Student: A phenylalanine sits on a loop of our target, a potassium transporter, near a stretch of strand edge. How does a 72-residue minibinder meet this surface?

The target is: MFSTRRPAPAERPKERRHTNPDAVAVIGLGRFGSALALELMRNGAEVLGIDDSENTVQELNGQLTTVARADATREEALRQLGVDEFDKVVVGIGTDIQASILVASRLLKFDRPEIWAKAITEPHAEILDQLGVHHVIRPEHDMGVRSAHLIRGRVLDFAQIDEGFAMVRCAVPEQVQQRPLDTLGLHTRYGVSIVAVRRPGEGWVPTELSTVLYEDDQVLVTGPTDKAEAFSNLS

The starting binder is: MTVIIPVENLDILMGPDSPFRRLPSRRQLRQLRRLLRRSGRVRRDRFEIDGRVFRFERDDDGRVVRIVVELR

This is the structural model for those sequences.
């Protein structure tokens, strides 16, 4: 019996099995895989980390639910570790495309796991997709695209909300300064909404119809991606 | 192949439907918990249970902090 002061009646062990935290196996604990594994842990998941490098395993020792040094290209190793019983498996192998493809091929023989795999190049992504990997992730490509938006100028931060819709953080264009927001026709003229403002040295607050923007403010702008970017580039 | 398990996570491995249950098995885990309770009195750090080798790793104060499972 647990030494708890008052166990919750609705959280009996039998009922808790379908409310257990997500369990994820992460194969390849390089920069991408280790960052992903640690973030999963921070958000309450249980993680088995797998890498063939003793140094990598020791660096993560004590930071994941379990960590294993193993050759994940061997199906027997994956089965011994119980990877075939995980609902979610991530292939985070970053430089060895051959190993990535082999591991993905082994995992696809298992019935249970949903598989995410990192792709390094477009041909690598194509092969993973053709094999039947459920989710192909291209982190360098995606970050390159995001960074290009940041480098082009007045976009200080960029988040794709959905295909074709974005939120951008930018400086205030001259065209919309020193007048209340409700006088600017933002929707009809620019196709965007300004949803928050940050004054110099202050925190973010929601905008109101009477909000007036000034040169040194920053704003959060939402709208269709092309409209939000065009707005951020006004001046 | 080796598997490293922080002692504080052993209860997670015992969870129903846990995918971590392959290493250690539930039987092995019960034995390891018994051995852990005695680890302050008995200074033995290497065990073979059901054909698998387990090793205790201790901190500077002599407390067991991790279990290492060794596989071929």
């Amino acid at each position: 019996m647990f030494s708890t002061r008052r166990p919750a009646p609705a959280e009996r062990p039998k009922e808790r099995r379908h409310t257990n935290p997500d369990a994820v196996a992460v194969i390849g604990l390089g920069r991408f895989g280790s960052a992903l594994a640690l973030e999963l842990m921070r958000n309450g998941a249980e993680v088995l980390g797998i890498d063939d490098s003793e140094n990598t395993v020791q660096e993560l020792n004590g930071q994941l639910t379990t960590v294993a040094r193993a050759d994940a290209t061997r199906e027997e190793a994956l089965r011994q570790l119980g990877v075939d019983e995980f609902d979610k498996v991530v292939v985070g192998i970053g430089t060895d495309i051959q190993a990535s493809i082999l591991v993905a091929s082994r995992l696809l023989k298992f019935d249970r796991p949903e598989i995410w795999a990192k792709a390094i190049t477009e041909p690598h992504a194509e092969i993973l997709d053709q094999l039947g990997v459920h989710h192909v992730i291209r982190p360098e490509h995606d970050m390159g695209v995001r960074s290009a938006h940041l480098i082009r100028g007045r976009v200080l931060d960029f988040a794709q909300i959905d295909e074709g819709f974005a939120m951008v953080r930018c400086a205030v264009p001259e065209q919309v300064q020193q007048r209340p927001l409700d006088t600017l026709g933002l929707h009809t003229r620019y196709g965007v909404s300004i949803v928050a403002v940050r004054r110099p040295g202050e925190g973010w607050v929601p905008t109101e119809l009477s909000t007036v923007l000034y040169e040194d403010d920053q704003v959060l702008v939402t709208g269709p991606t092309d409209k939000a970017e065009a707005f951020s580039n006004l001046s | 192949m080796t598997v490293i398990i922080p002692v504080e996570n052993l209860d997670i491995l015992m969870g129903p439907d846990s995918p971590f249950r392959r290493l250690p098995s539930r039987r092995q885990l019960r034995q390891l918990r018994r051995l852990l309770r005695r680890s302050g009195r008995v200074r033995r750090d290497r065990f073979e249970i059901d054909g698998r080798v387990f090793r205790f790793e201790r901190d500077d104060d002599g407390r067991v902090v991790r279990i290492v499972v060794e596989l071929r």

Tutor: The binder's first strand pairs with the target's strand at Val67 and Arg69, while the binder's Phe20 lies against that phenylalanine, Phe86, and its neighbours. All structures and binding effects here are computed; none are measured. Each variant is compared with the template, the best design so far.

Student: What does L13K do? Leu13, in the binder's first helix, just grazes the target's Thr66.

Tutor: Predicted binding is about the same, so the template stays. Lysine also only grazes Thr66, and the binder's Ile5 stops packing there at no evident cost.

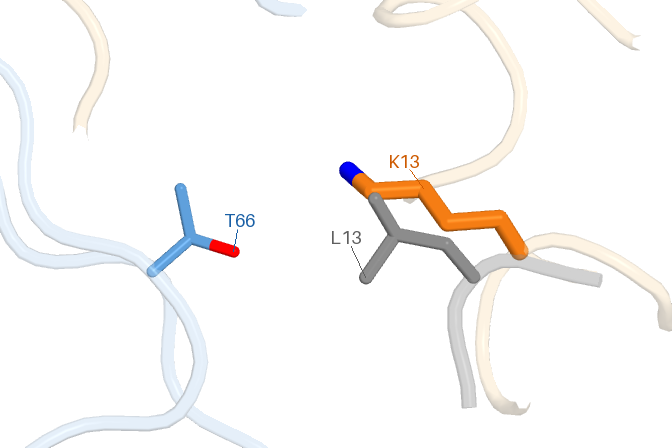
L13K beside the target's Thr66, with the old side chain gray, the new one orange and target residues blue. Only one of the repeated predictions is pictured each time, with dashes for its possible hydrogen bonds; the text counts only contacts that most of the models share.

Student: How about N9D/P16L/F20V/R21E? Asn9 hydrogen-bonds to the target's backbone at Leu64 and Thr65, and Phe20 covers its Glu46, Val47, Leu48, Thr65 and Phe86. Pro16 and Arg21 have no steady partners.

Tutor: This variant is predicted to bind far worse, and in a different pose. Asp9 lands near the target's like-charged Glu126, Leu16 on its Gln98, Ile101 and Leu102, and Val20 on its Ser105. Giving up both an amide hydrogen-bond donor and an aromatic ring may unseat the binder, though no mutation is isolated.

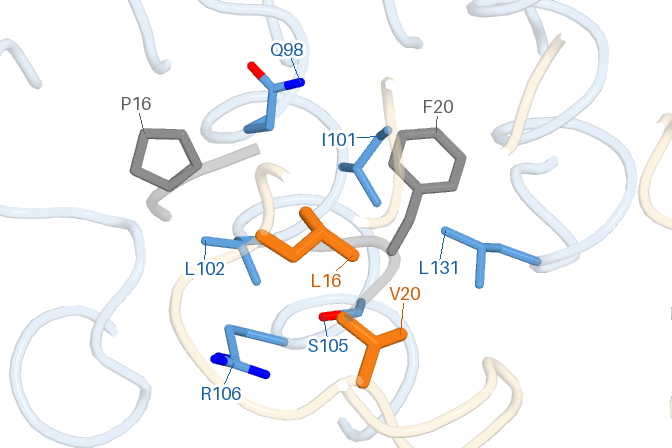
F20V and P16L near the target's Gln98, Ile101, Leu102 and Ser105, with the old binder laid onto the new pose.

Student: And P6R? Pro6, on the binder's first strand, brushes the target's Gly62, Leu64 and Thr65.

Tutor: The prediction is far worse binding, with no reliable placement on the target. Such light contacts hardly explain that; perhaps proline's rigid ring shapes the end of the strand.

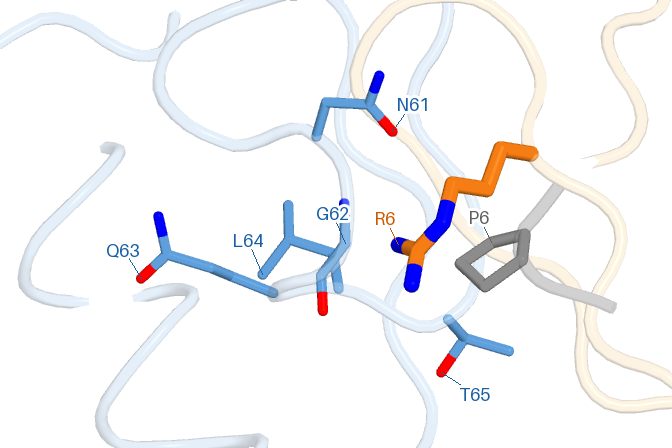
P6R overlaid on the template's pose, near the target's Gly62, Leu64 and Thr65.

Student: What about T2I? Thr2 pairs backbone to backbone with the target's Arg69.

Tutor: It is predicted to bind about equally well and is not adopted. Ile2 keeps the hydrogen bond and adds packing on Arg69, suggesting that the backbone matters most here.

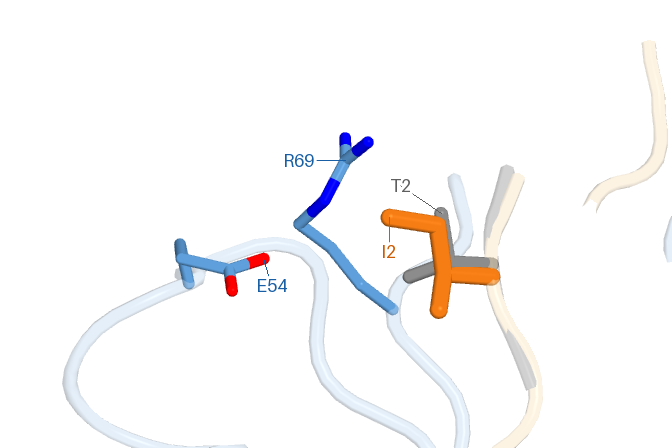
T2I with the target's Glu54 and Arg69.

Student: In R22H, the binder's loop arginine starts out salt-bridged to the target's Asp84 and Glu85, hydrogen-bonded to its Arg79 backbone and resting on its Gly82. What happens?

Tutor: Predicted binding hardly changes, and the template stands. His22 makes just a hydrogen bond to Glu85. The salt bridges may be worth little because water competes for these charges.

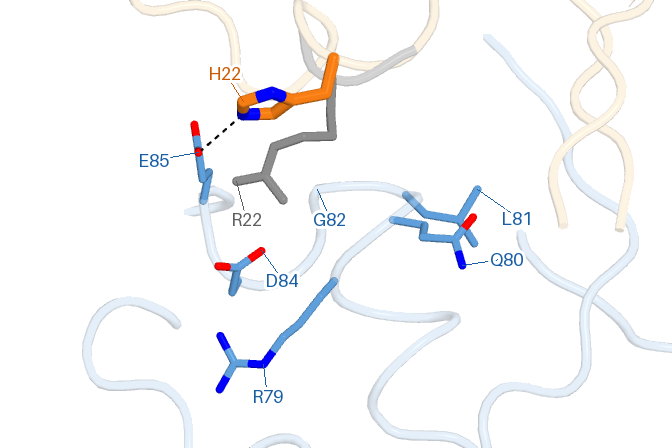
R22H among the target's Arg79, Gly82, Asp84 and Glu85.

Student: What of N9Y, at the helix asparagine that bonds to the target's Leu64 and Thr65 backbone?

Tutor: Tyrosine is predicted to bind far worse, and no trustworthy pose emerges. A short amide can reach backbone groups at close quarters, where a bulky ring probably cannot fit.

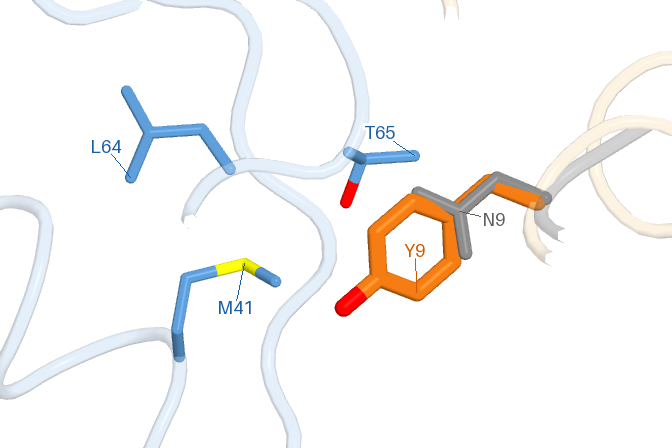
N9Y near the target's Met41, Leu64 and Thr65.

Student: Consider I12T/P16K/P19D/R21K. Ile12 rests on the target's Glu46 and Thr65, and Pro19 on its Ala23, Glu85 and Phe86. Pro16 and Arg21 make no lasting contact.

Tutor: Together they are predicted to bind far worse. Thr12 retains only Glu46, and Lys16 finds no partner. Asp19 forms a salt bridge with the target's Arg112 but sits near its Asp87, while Lys21 approaches Arg112. Those like-charge pairings and the reduced packing could all contribute.

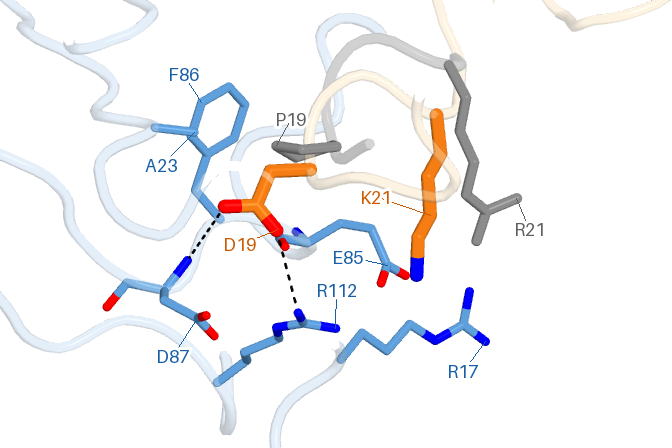
P19D and R21K near the target's Glu85, Phe86, Asp87 and Arg112.

Student: How does V3A/I5F/F20Y/L23E fare? On the target, Val3 skims Val67, Ala68 and Leu81, Ile5 meets Thr66, Phe20 covers the Leu48 and Phe86 patch, and Leu23 touches Gln80 and Leu81.

Tutor: It is predicted to bind far worse, without a dependable pose. Placing a charge or a hydroxyl against nonpolar surface could be costly, as could resizing the strand's side chains. These causes cannot be separated.

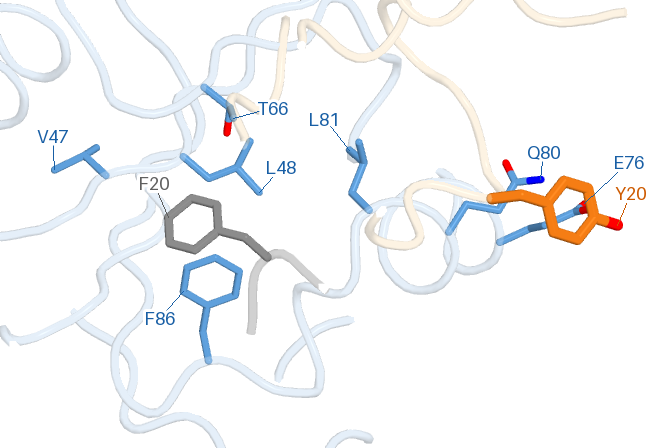
F20Y overlaid on the template's pose, near the target's Val47, Leu48 and Phe86.

Student: And P19F alone, replacing the loop proline that lies on the target's Ala23, Glu85 and Phe86?

Tutor: Binding is predicted to be worse. Phe19 keeps those partners, adds the target's His18, Thr19 and Asn20, and makes a backbone hydrogen bond with its Glu46. However, the binder's Ile12, Phe20 and Leu23 each lose some packing, so the ring may gain its contacts by displacing its neighbours.

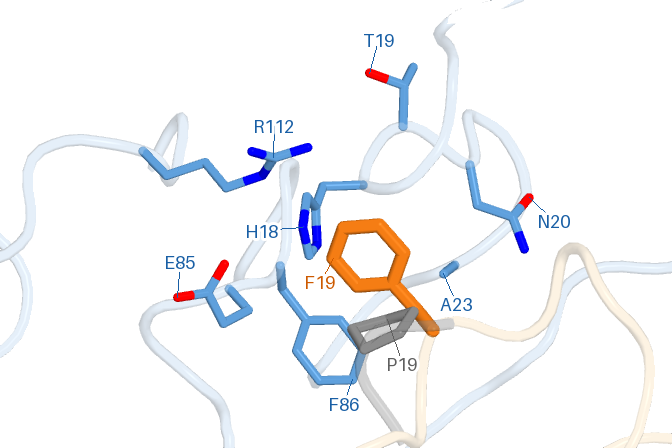
P19F among the target's His18, Thr19, Asn20, Ala23, Glu85 and Phe86.

Student: What does I5S do, where the strand isoleucine packs against the target's Thr66?

Tutor: Serine gives far worse predicted binding and no credible pose. L13K loses that same contact harmlessly, so the contact alone is a poor explanation. A branched nonpolar side chain may be needed to support the binder's own strand.

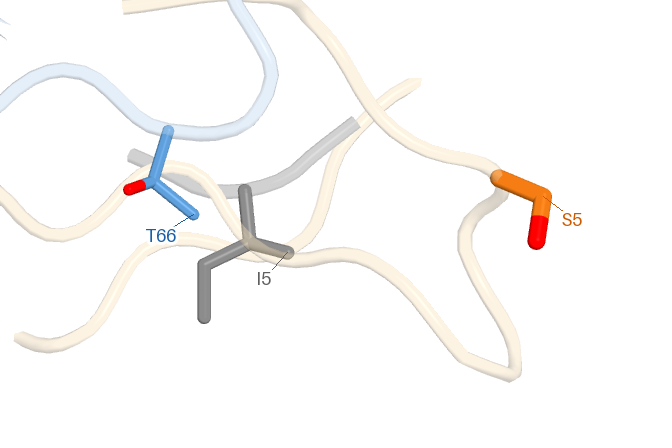
I5S overlaid on the template's pose, beside the target's Thr66.

Student: Take I4V/I12S/P16E/V64I. Ile4 packs on the target's Asn61 and pairs with its Val67, and Ile12 lies on its Glu46 and Thr65. The binder's Pro16 and Val64 have no steady target contacts.

Tutor: This set is predicted to bind worse. Val4 preserves both interactions, and Glu16 and Ile64 remain unpartnered. Ser12 only skims the surface, and the binder's Asn9 stops packing on Thr65. Thinner packing under the helix is a plausible cause, though unproven.

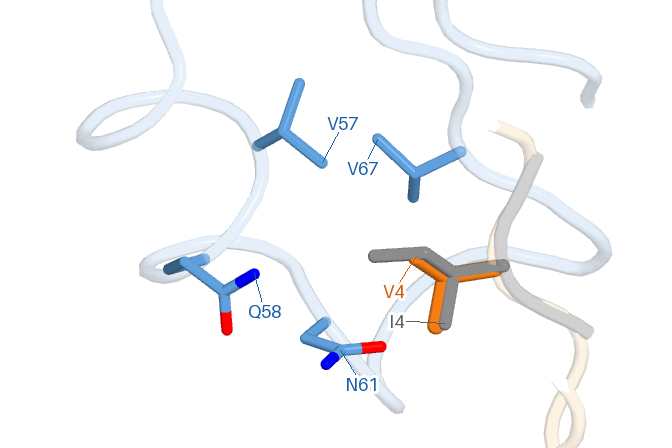
I4V near the target's Val57, Gln58, Asn61 and Val67.

Student: What about I5L/D17K/F20M/E57Y? Ile5 meets the target's Thr66, Phe20 covers its Leu48 and Phe86 patch, Asp17 has no steady partner, and the binder's Glu57 grazes the target's Asn61.

Tutor: Worse binding is predicted. Met20 reaches the same residues as phenylalanine, Leu5 scarcely reaches Thr66, and Lys17 and Tyr57 hold no contact. The binder's Val3 and Ile4 even gain packing. Flexible methionine might fill the patch less snugly, but the contacts don't settle it.

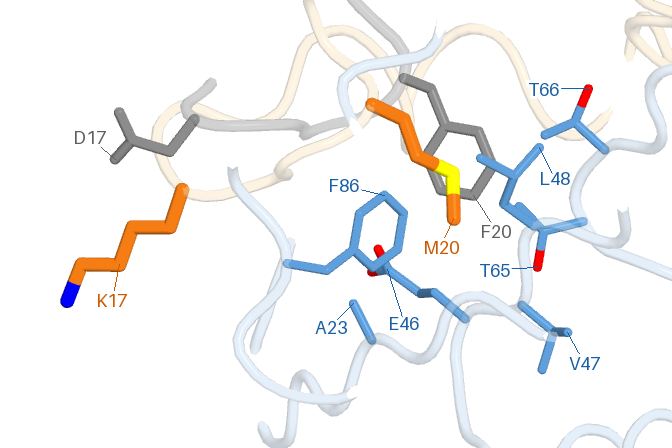
F20M and D17K near the target's Glu46, Val47, Leu48, Thr65 and Phe86.

Student: And M1I/L13F/G15R/P19R? Met1 nestles among the target's Ala70, Ala77, Gln80 and Leu81. Leu13 grazes its Thr66, Gly15 has no steady contact, and Pro19 lies on its Ala23, Glu85 and Phe86.

Tutor: This variant is predicted to bind better and becomes the template. Ile1 keeps methionine's partners, and Phe13 packs on Thr66, which Ile5 leaves. Arg15 forms a salt bridge with the target's Glu46, and Arg19 with its Asp87, despite its Arg112 nearby. The binder's Asp17 also gains a hydrogen bond to the target's Asn20. Complementing the acidic rim probably helps, but the credit belongs to the whole set.

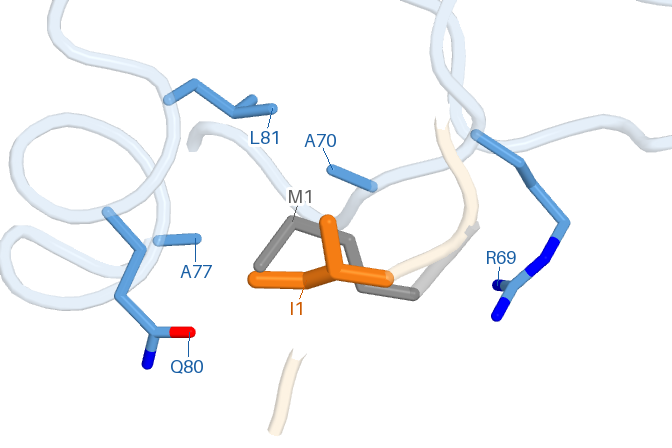
M1I among the target's Ala70, Ala77, Gln80 and Leu81.

Student: What does L23A do? In this template, the loop leucine packs on the target's Leu81.

Tutor: Alanine is predicted to bind better, so it is carried forward. Ala23 still touches Leu81. Elsewhere, the binder's Arg19 gains packing on the target's Arg112, and its Arg66 leaves the target's Asn61. A smaller nonpolar group may let the loop settle, although the contacts show no clear cause.

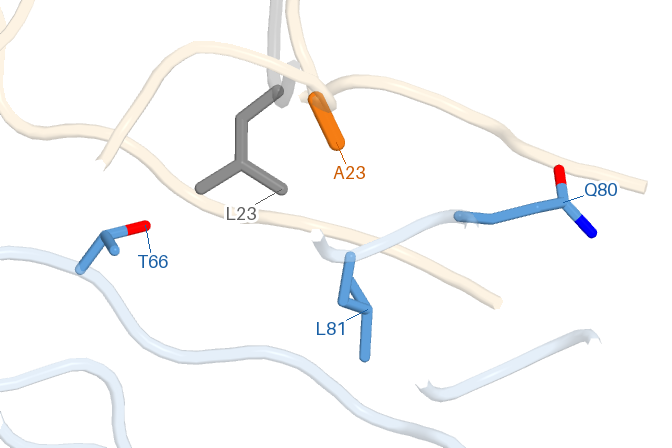
L23A near the target's Thr66, Gln80 and Leu81.

Student: How about T2N/I4V/F20Y/R21F? Thr2 and Ile4 pair with the target's strand, and Ile4 also packs on its Asn61 and Val67. Phe20 covers the Leu48 and Phe86 patch, and Arg21 now forms a salt bridge with the target's Glu85.

Tutor: The variant is predicted to bind far worse and is set aside. Strand pairing survives, though Val4 loses packing on Val67. Phe21 takes over the patch, while Tyr20 moves to the target's Ala23, Glu85 and Phe86 and hydrogen-bonds to its Asp87. That shift may strain the loop, but no single mutation can be blamed.

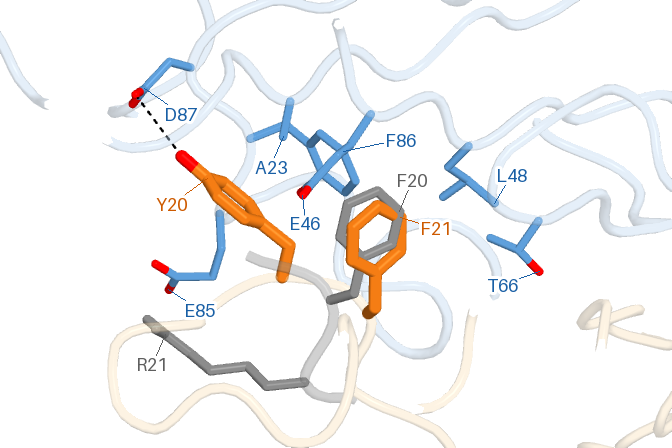
F20Y and R21F near the target's Glu46, Leu48, Glu85, Phe86 and Asp87.

Student: Which design comes out best overall?

Tutor: The one carrying M1I/L13F/G15R/P19R/L23A, which has a confidently modelled interface and is predicted to bind far better than the start: ITVIIPVENLDIFMRPDSRFRRAPSRRQLRQLRRLLRRSGRVRRDRFEIDGRVFRFERDDDGRVVRIVVELR

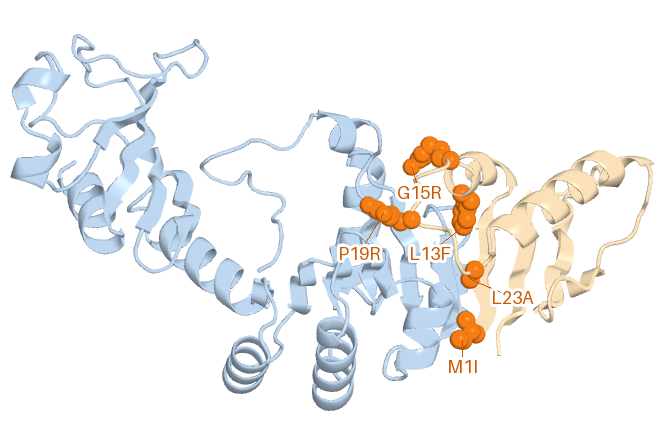
The whole final complex, with the target pale blue, the binder pale orange and side chains that differ from the start as orange spheres.

Student: So what does this target want from a binder?

Tutor: The predictions favor a strand whose positions 2 and 4 pair with the target's Arg69 and Val67, with a nonpolar residue at 1 against its Ala77 and Leu81. They favor keeping the binder's Ile5, Pro6 and Asn9, where single substitutions lose the pose, and a small Ala23.

Evidence from combined mutations also favors Phe20 on the target's Leu48 and Phe86 patch, Ile12 and Phe13 over its Thr65 and Thr66, and arginines at 15 and 19 facing its Glu46 and Asp87. Positions 2 and 22 tolerate some change.

Avoid bulky rings at 9 and 19 and serine at 5, and be wary of an acid at 19 or a small polar residue at 12. Extra contacts alone do not ensure better predicted binding, especially when they disturb existing packing.